Client: The target is a UPF0033 domain-containing protein from Sphingomonadaceae.

Target sequence: MFVIDARGQPCPWPAVRLARALREAHPMIEIMADDPAAERELTAVAVAAGATIMRLPGELSLLFHVVAPGVVNTSFTPNG

Starting antibody Fv: VH: EVQLVESGGGLVQPGGSLRLSCAASGFTISDRPIHWVRQAPGKGLEWVGLIHQLIGAIIYDPKFQDRATISADNSKNTAYLQMNSLRAEDTAVYYCARLLLNRLRYWGQGTLVTVSS VL: DIQMTQSPSSLSASVGDRVTITCRASRDINNYLNWYQQKPGKAPKVLIYYADKLQEGVPSRFSGSGSGTDYTLTISSLQPEDFATYYCLQAYDPQYTFGQGTKVEIK

Folding the sequences together gives this model.
């Protein structure tokens, strides 16, 4: 996964970095954030790009996995 | 404490099937990607596949695609690897591992599958 | 899929030696290269992630380097507990791929 460590960054910086990563066509992205508003803003960026975003609970920081459009619903990516 | 315990290994005849279990404790199994990795005796590590329940993805190495099924039962906090049409080259220790921060941080002890007549 | 070519397949070394192990990816993996250590009868243990970041609790004699397709694990001064098999893993593509391993043996 392409990793974005946005801990210590206030909004809008986590969302700006996610938007850039989605334009760079990384198939799956892991992102961490501390700002309480980050979940709402990251979700908005993912939805606008047609990507799937899910929060992974059980961490002190916010942790998300983001899947680019066209990667979801395949049990096998065509090897690249 | 995070723990993974594999079970269900043993002796199987060629052409048989086996379902391996990965029992999780110290976390809810649906909250993290779970990976399966195997190692034939004296050989290297081989990635089999993963389940990521939150995003609804199950991904396999192509060589297992047609005969492996990864699943989970959240009421038992357990992931499974079903292998069908077993051959001698499937003899291996099978591990499950939990992904954390883009690395396989937590591993079980492994369970040995032996495919022999 | 991304192939990982690891070398050497084995090496012999003495306590105190500097050891280097290389791993080459079939395409750019953007530094998403992890290194694992495995001792006989044990599960693998992550040492290095993101090419050069040390996993918590791992001794500082372990270091990683590289970028693009070429990556290196270095043990600066080999200790008795470091005799093991080492694997690289590409963690960029969700279909993970291990290198074939390097066995580090006592000379």
């Amino acid at each position: 996964m392409f990793v974005i460590d946005a801990r210590g960054q206030p909004c809008p910086w986590p969302a700006v970095r996610l938007a850039r990563a989605l334009r760079e066509a990384h198939p799956m992205i892991e992102i961490m954030a501390d700002d309480p508003a980050a979940e709402r803003e990251l979700t908005a960026v993912a939805v606008a790009a047609g990507a799937t975003i899910m929060r992974l609970p059980g961490e002190l920081s916010l942790l998300f996995h983001v899947v680019a459009p066209g990667v979801v619903n395949t049990s096998f990516t065509p090897n690249g | 404490e995070v723990q993974l315990v594999e079970s269900g290994g043993g002796l199987v005849q060629p052409g048989g099937s086996l379902r391996l279990s990965c029992a999780a404790s110290g976390f809810t199994i649906s909250d993290r990607p779970i990976h399966w990795v195997r190692q034939a005796p004296g050989k290297g590590l081989e990635w089999v596949g993963l389940i990521h329940q939150l995003i609804g993805a199950i991904i396999y190495d192509p060589k297992f695609q047609d005969r492996a099924t990864i699943s989970a039962d959240n009421s038992k906090n357990t992931a499974y690897l079903q292998m069908n049409s077993l051959r001698a080259e499937d003899t291996a220790v099978y591990y499950c591992a939990r992904l954390l921060l883009n690395r396989l941080r937590y591993w079980g002890q492994g369970t040995l599958v032996t495919v022999s007549s | 899929d991304i192939q990982m070519t690891q070398s050497p397949s084995s090496l012999s070394a003495s306590v105190g030696d500097r050891v280097t192990i290389t791993c080459r990816a079939s395409r750019d993996i953007n530094n998403y290269l992890n290194w694992y250590q495995q001792k006989p009868g044990k599960a693998p243990k992550v040492l290095i992630y993101y090419a050069d970041k040390l996993q918590e609790g791992v001794p500082s004699r372990f270091s990683g380097s590289g970028s693009g397709t070429d990556y290196t694990l270095t043990i600066s001064s080999l200790q008795p507990e470091d005799f093991a098999t080492y694997y690289c893993l590409q963690a960029y593509d969700p279909q993970y791929t291990f290198g074939q391993g390097t066995k580090v043996e006592i000379k």

Consultant: All structures and binding outcomes here are predictions drawn from modeled interfaces, not measurements.

Client: Numbering sequentially along each chain, what do heavy P33I and heavy L54F do together?

Consultant: Heavy P33 in CDR-H1 rests against target H65, and heavy L54 in CDR-H2 against target M54 and L56. Predicted binding is far weaker. The candidate has no reliable pose, so lost loop rigidity and crowding by phenylalanine are only guesses.

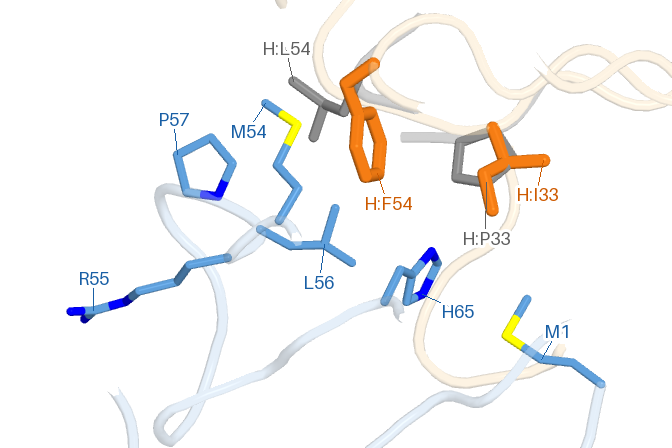
Heavy P33I and L54F near target M54, L56 and H65, with old side chains gray, new ones orange and target residues blue. Here and below, any dashes link polar atoms that lie close in one sampled model; only those that persist from model to model count as bonds in the text.

Client: What about heavy P33T with light Y92N?

Consultant: Heavy P33 again starts against target H65. Light Y92 in CDR-L3 touches target H26 and P27 and hydrogen-bonds to H26, while its backbone pairs with that of target M1. This candidate ranks far worse. Its placement is uncertain, and either mutation could be responsible.

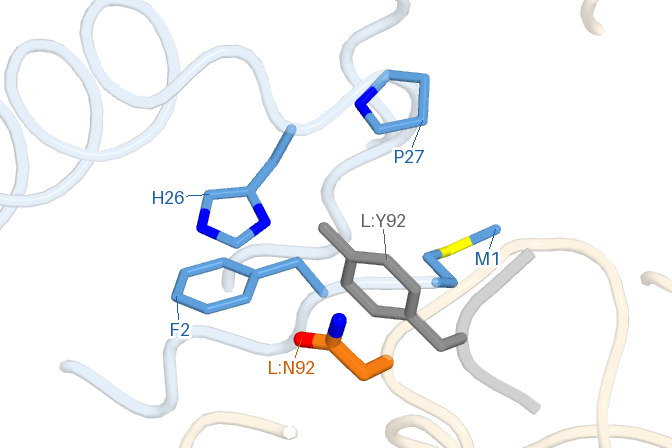
Light Y92N beside target M1, F2, H26 and P27.

Client: How do heavy D31N and light Y32F fare?

Consultant: Heavy D31 touches target P57. Light Y32 in CDR-L1 covers target M1, F2 and V3, hydrogen-bonding to the V3 backbone. The pair is predicted to impair binding severely. No dependable pose emerges; removing a charge or a hydrogen-bonding hydroxyl might each matter.

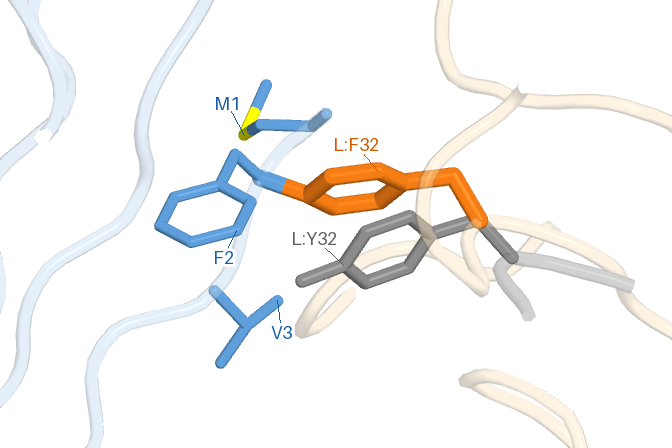
Light Y32F beside target M1, F2 and V3.

Client: And heavy Q53T alone?

Consultant: Heavy Q53 sits in CDR-H2 without any lasting target contact. The mutation is predicted to be very harmful. The pose becomes uncertain, which the contacts do not explain, though a branched threonine might disturb the loop's shape.

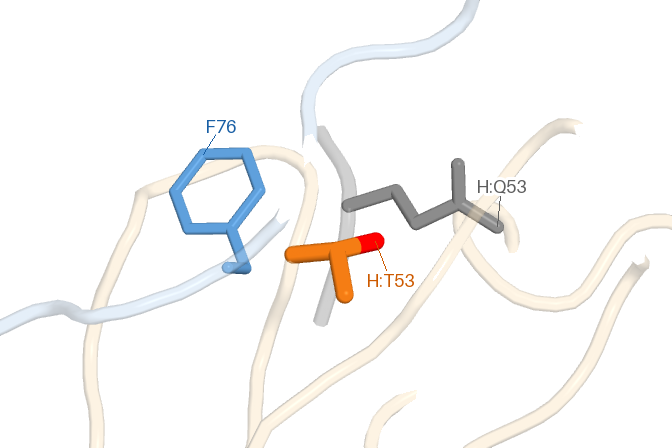
Heavy Q53T with target F76.

Client: What happens with heavy I55V and light N30R?

Consultant: Heavy I55 lies against target M54 and V67, while light N30 grazes target H26. Predicted binding is weaker. Valine keeps both partners and arginine hydrogen-bonds to H26, but light Y92 loses its own bond to H26, and heavy L99 leaves target M1. The arginine may simply displace an existing interaction.

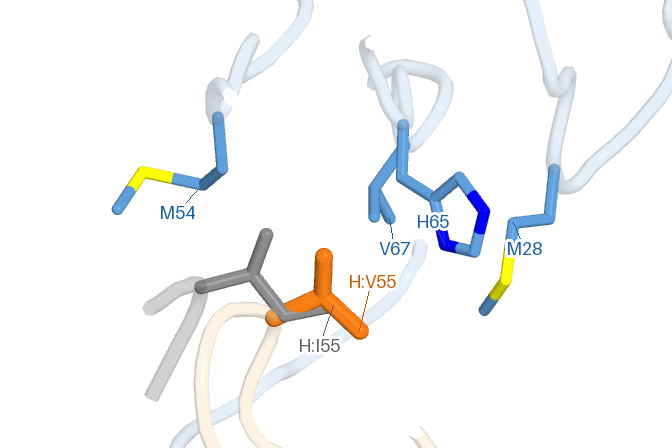
Heavy I55V near target M54, H65 and V67.

Client: Does heavy A57L change anything?

Consultant: Heavy A57, also in CDR-H2, has no steady partner on the target. Leucine is predicted to improve binding, and this candidate becomes the template. It reaches target N73, the backbones of heavy G56 and I58 hydrogen-bond to N73, and heavy I58 pairs with the target T74 backbone. The larger side chain probably helps settle this target loop against CDR-H2.

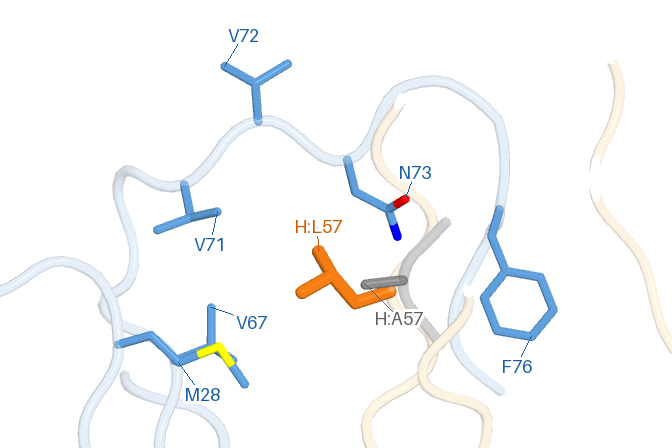
Heavy A57L near target V67, V72, N73 and F76.

Client: On that template, how do heavy N102F and light P94M do?

Consultant: Heavy N102 in CDR-H3 touches target M1 and V3 and hydrogen-bonds to the M1 backbone. Light P94 meets target P27 and M28. Together they rank far worse. Phenylalanine retains only V3, and methionine trades P27 for target V71. Despite new contacts with target M32 and F76, CDR-H2 loses its hold on N73, suggesting that the added bulk shifts the interface.

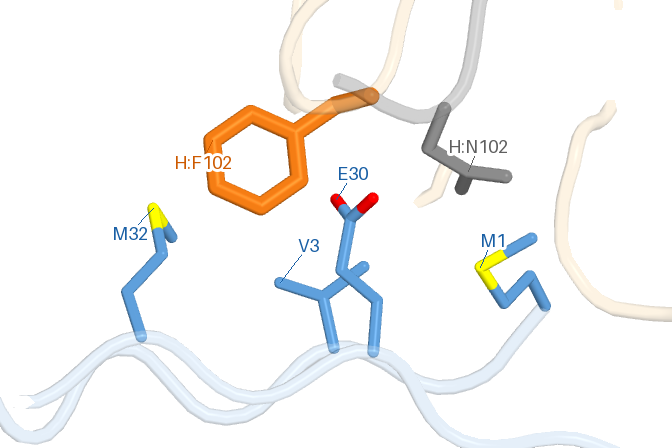
Heavy N102F near target M1, V3, E30 and M32.

Client: What does heavy R32V do?

Consultant: Heavy R32 lies along target L56, hydrogen-bonds to the P57 backbone and forms a salt bridge with E59. Predicted binding is much weaker. Valine makes no lasting contact, presumably because it lacks the reach, charge and hydrogen-bond donors that suit arginine to this loop.

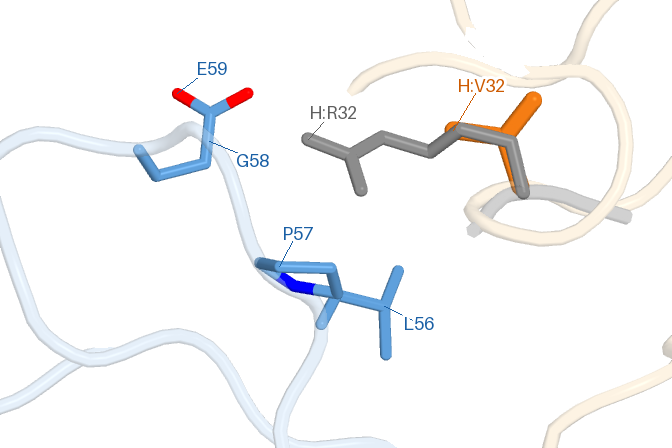
Heavy R32V beside target L56, P57, G58 and E59.

Client: How about light N30D with light Y92W?

Consultant: Light N30 only brushes target H26, whereas light Y92 engages target M1, H26 and P27. The combination is predicted to diminish binding sharply. Aspartate merely skims target F2 and H26. Tryptophan keeps M1 and P27 but loses H26, and light Y32 slips off target V3. The larger ring may fit poorly, though the new charge could contribute.

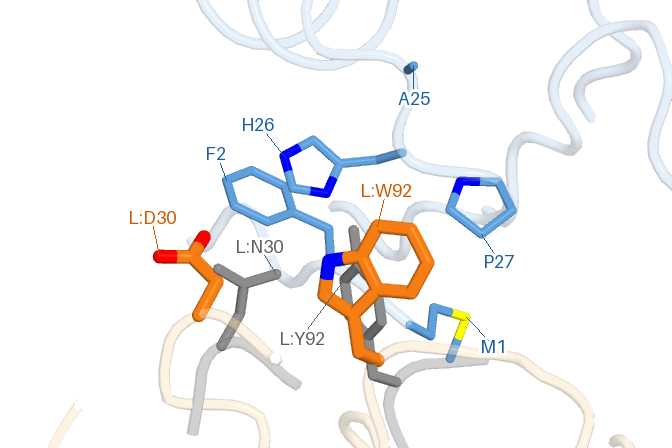
Light Y92W and N30D near target M1, F2, H26 and P27.

Client: And light Y92L by itself?

Consultant: It replaces the same tyrosine, whose side chain meets target H26 and P27. The candidate ranks worse. The backbone bond to target M1 survives, but the side-chain contacts vanish. Heavy L101 gains target M32, while heavy-chain contacts with target T74 and S75 are lost. This isolated change suggests that tyrosine's ring and hydroxyl supply something a plain hydrophobic group cannot.

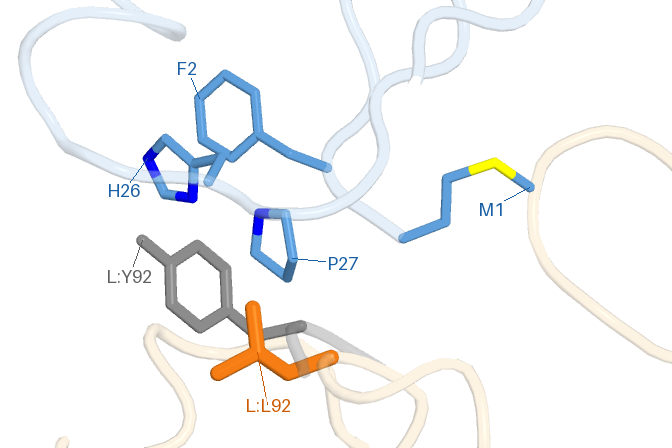
Light Y92L beside target M1, F2, H26 and P27.

Client: What comes of heavy R32Y plus heavy I55W?

Consultant: Heavy R32 holds target L56, P57 and E59, and in this template heavy I55 touches target M54, H65 and V67. The pair is predicted to be very harmful. There is no trustworthy pose to inspect, but tyrosine cannot form the salt bridge, and tryptophan may be too bulky.

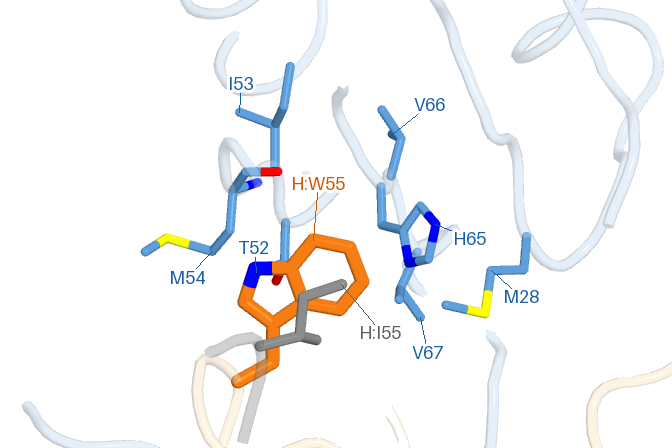
Heavy I55W, laid onto the template's pose, near target T52, M54, H65 and V67.

Client: What about heavy N102K and light D93I?

Consultant: Heavy N102 sits against target M1 and V3, and light D93 has only a glancing contact with target P27. Predicted binding is far weaker. With the pose unresolved, neither mutation can be singled out, although lysine may be a poor match for those nonpolar side chains.

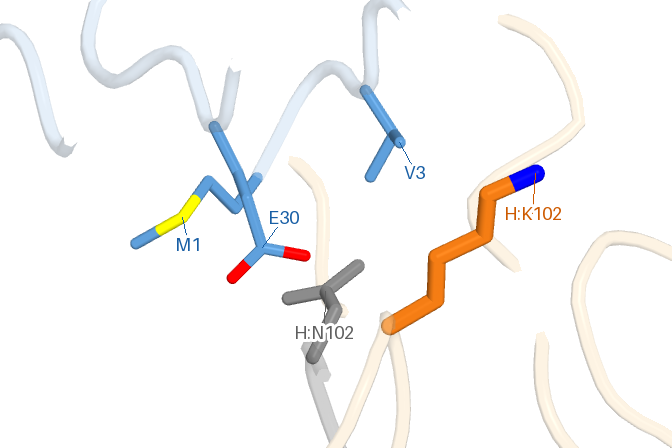
Heavy N102K near target M1, V3 and E30.

Client: How does heavy L54I do with light Y92K?

Consultant: Heavy L54 touches target M54 and L56, and light Y92 meets target M1, H26 and P27. This candidate ranks much worse. Isoleucine keeps leucine's partners, while lysine preserves only the backbone bond to M1. Heavy L101 gains a backbone hydrogen bond to target E30, but the N73 contacts disappear. Losing tyrosine is a plausible cause, given the light Y92L result.

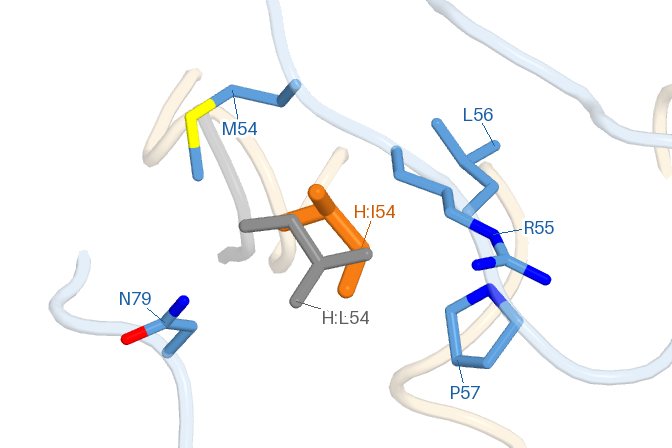
Heavy L54I near target M54, R55, L56 and P57.

Client: And heavy I55M with light Y32N?

Consultant: Heavy I55 contacts target M54, H65 and V67; light Y32 spans target M1 to V3. The pair is predicted to boost binding and becomes the template. Methionine additionally reaches target T52 and V66, its flexible chain perhaps following the strand surface better. Asparagine hydrogen-bonds to the M1 backbone, light N30 and Y92 gain target F2, and heavy L101 gains target M32. A hydrogen bond may matter more than a ring at light 32, but the credit cannot be divided.

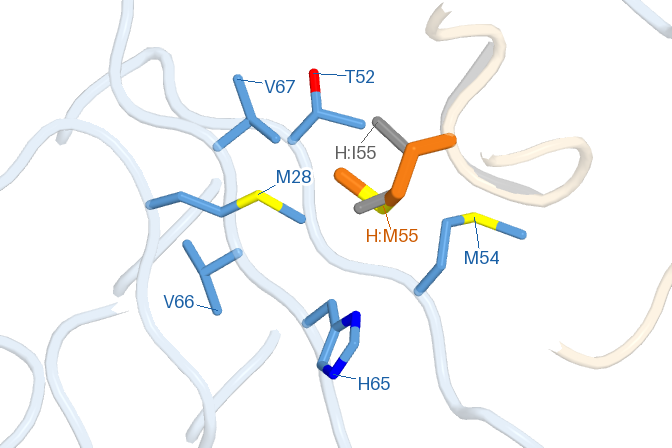
Heavy I55M near target T52, M54, H65, V66 and V67.

Client: What if heavy L57A restores the alanine?

Consultant: Heavy L57 currently leans on target N73. The reversal is predicted to impair binding. Alanine scarcely reaches N73, and heavy I58 loses its backbone bond to target T74, supporting the idea that leucine steadies this region.

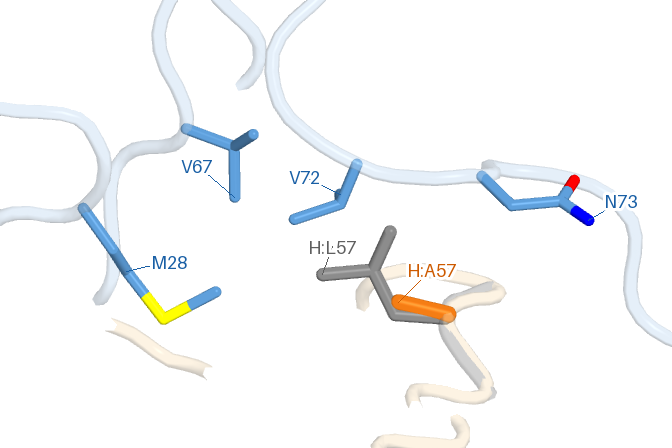
Heavy L57A near target V67, V72 and N73.

Client: How do heavy I59T and heavy L101F compare with the template?

Consultant: Heavy I59 grazes target T74, and heavy L101 in CDR-H3 touches target M32 and L63. Predicted binding is about the same, so the template stays. Phenylalanine adds target E59, while threonine makes no steady contact and the bond from heavy I58 to T74 goes. A gain and a loss may cancel.

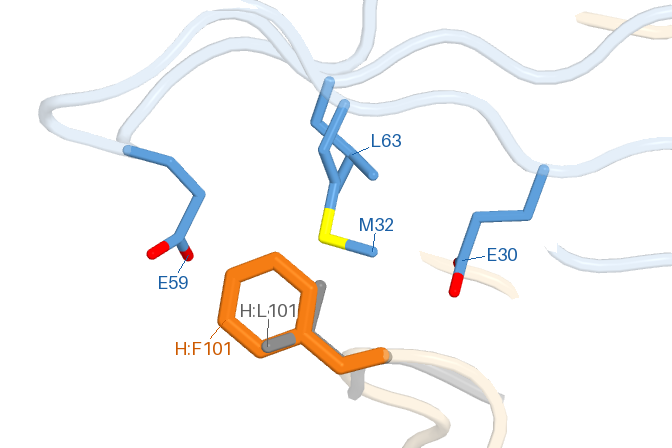
Heavy L101F near target E30, M32, E59 and L63.

Client: What do heavy L101R and heavy N102V do?

Consultant: Heavy L101 rests on target M32 and L63. Heavy N102 touches target M1 and V3, with hydrogen bonds to the M1 backbone and target E30. Predicted binding is stronger, making this the template. Arginine lies against E30 and M32, and valine against V3. Light Y50 gains a hydrogen bond to the V3 backbone, while light P94 loses target M28. Compact valine may suit V3, and arginine may benefit from acidic E30 despite the like charge of nearby target R7, but neither is tested alone.

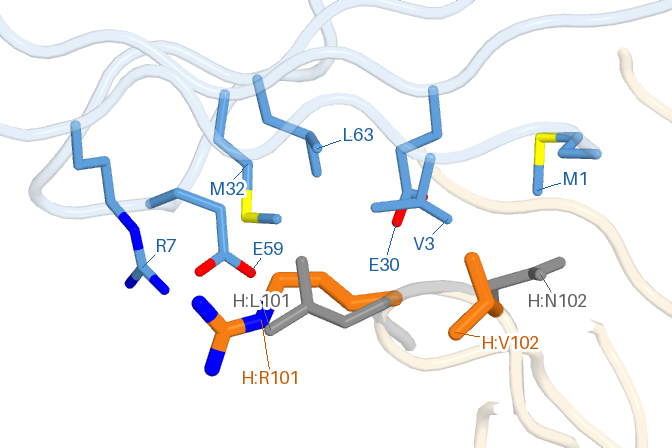
Heavy L101R and N102V near target V3, R7, E30 and M32.

Client: Which design is best overall?

Consultant: That candidate, which carries heavy I55M, A57L, L101R and N102V plus light Y32N. It ranks far better than the start, and its interface is predicted with confidence.

Final sequences: VH: EVQLVESGGGLVQPGGSLRLSCAASGFTISDRPIHWVRQAPGKGLEWVGLIHQLMGLIIYDPKFQDRATISADNSKNTAYLQMNSLRAEDTAVYYCARLLRVRLRYWGQGTLVTVSS VL: DIQMTQSPSSLSASVGDRVTITCRASRDINNNLNWYQQKPGKAPKVLIYYADKLQEGVPSRFSGSGSGTDYTLTISSLQPEDFATYYCLQAYDPQYTFGQGTKVEIK

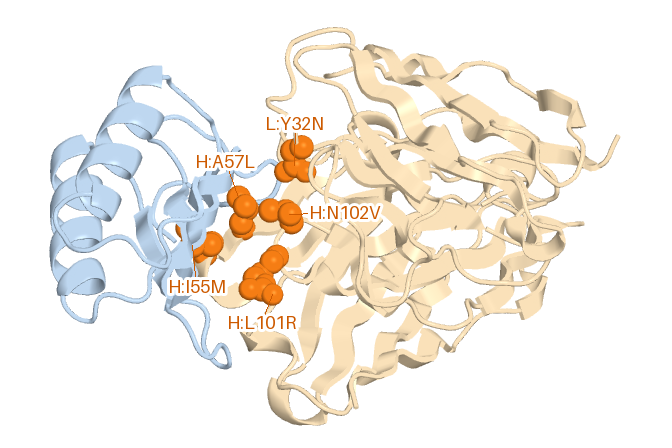
The final complex, with the target pale blue, the binder pale orange and side chains that differ from the start as orange spheres.

Client: So what does this target want from a binder?

Consultant: The predictions favor arginine at heavy 32 to engage target L56, P57 and E59, tyrosine at light 92 for target H26 and P27, and leucine at heavy 57 against target N73. Single mutations support each of these.

With less certainty, since the evidence comes from pairs, they favor leucine at heavy 54 and flexible methionine at heavy 55 over the strand surface around target M54. At the target's N-terminus, they favor a small hydrogen-bonding residue at light 32 and a compact nonpolar one at heavy 102, with arginine at heavy 101 against target E30 and M32.

They argue against replacing heavy R32 or light Y92, shrinking heavy L57, or putting threonine in place of heavy Q53, despite its lack of steady contacts. Replacing heavy P33, or placing tryptophan at heavy 55 or phenylalanine or lysine at heavy 102, also looks risky, though each appears only alongside another mutation.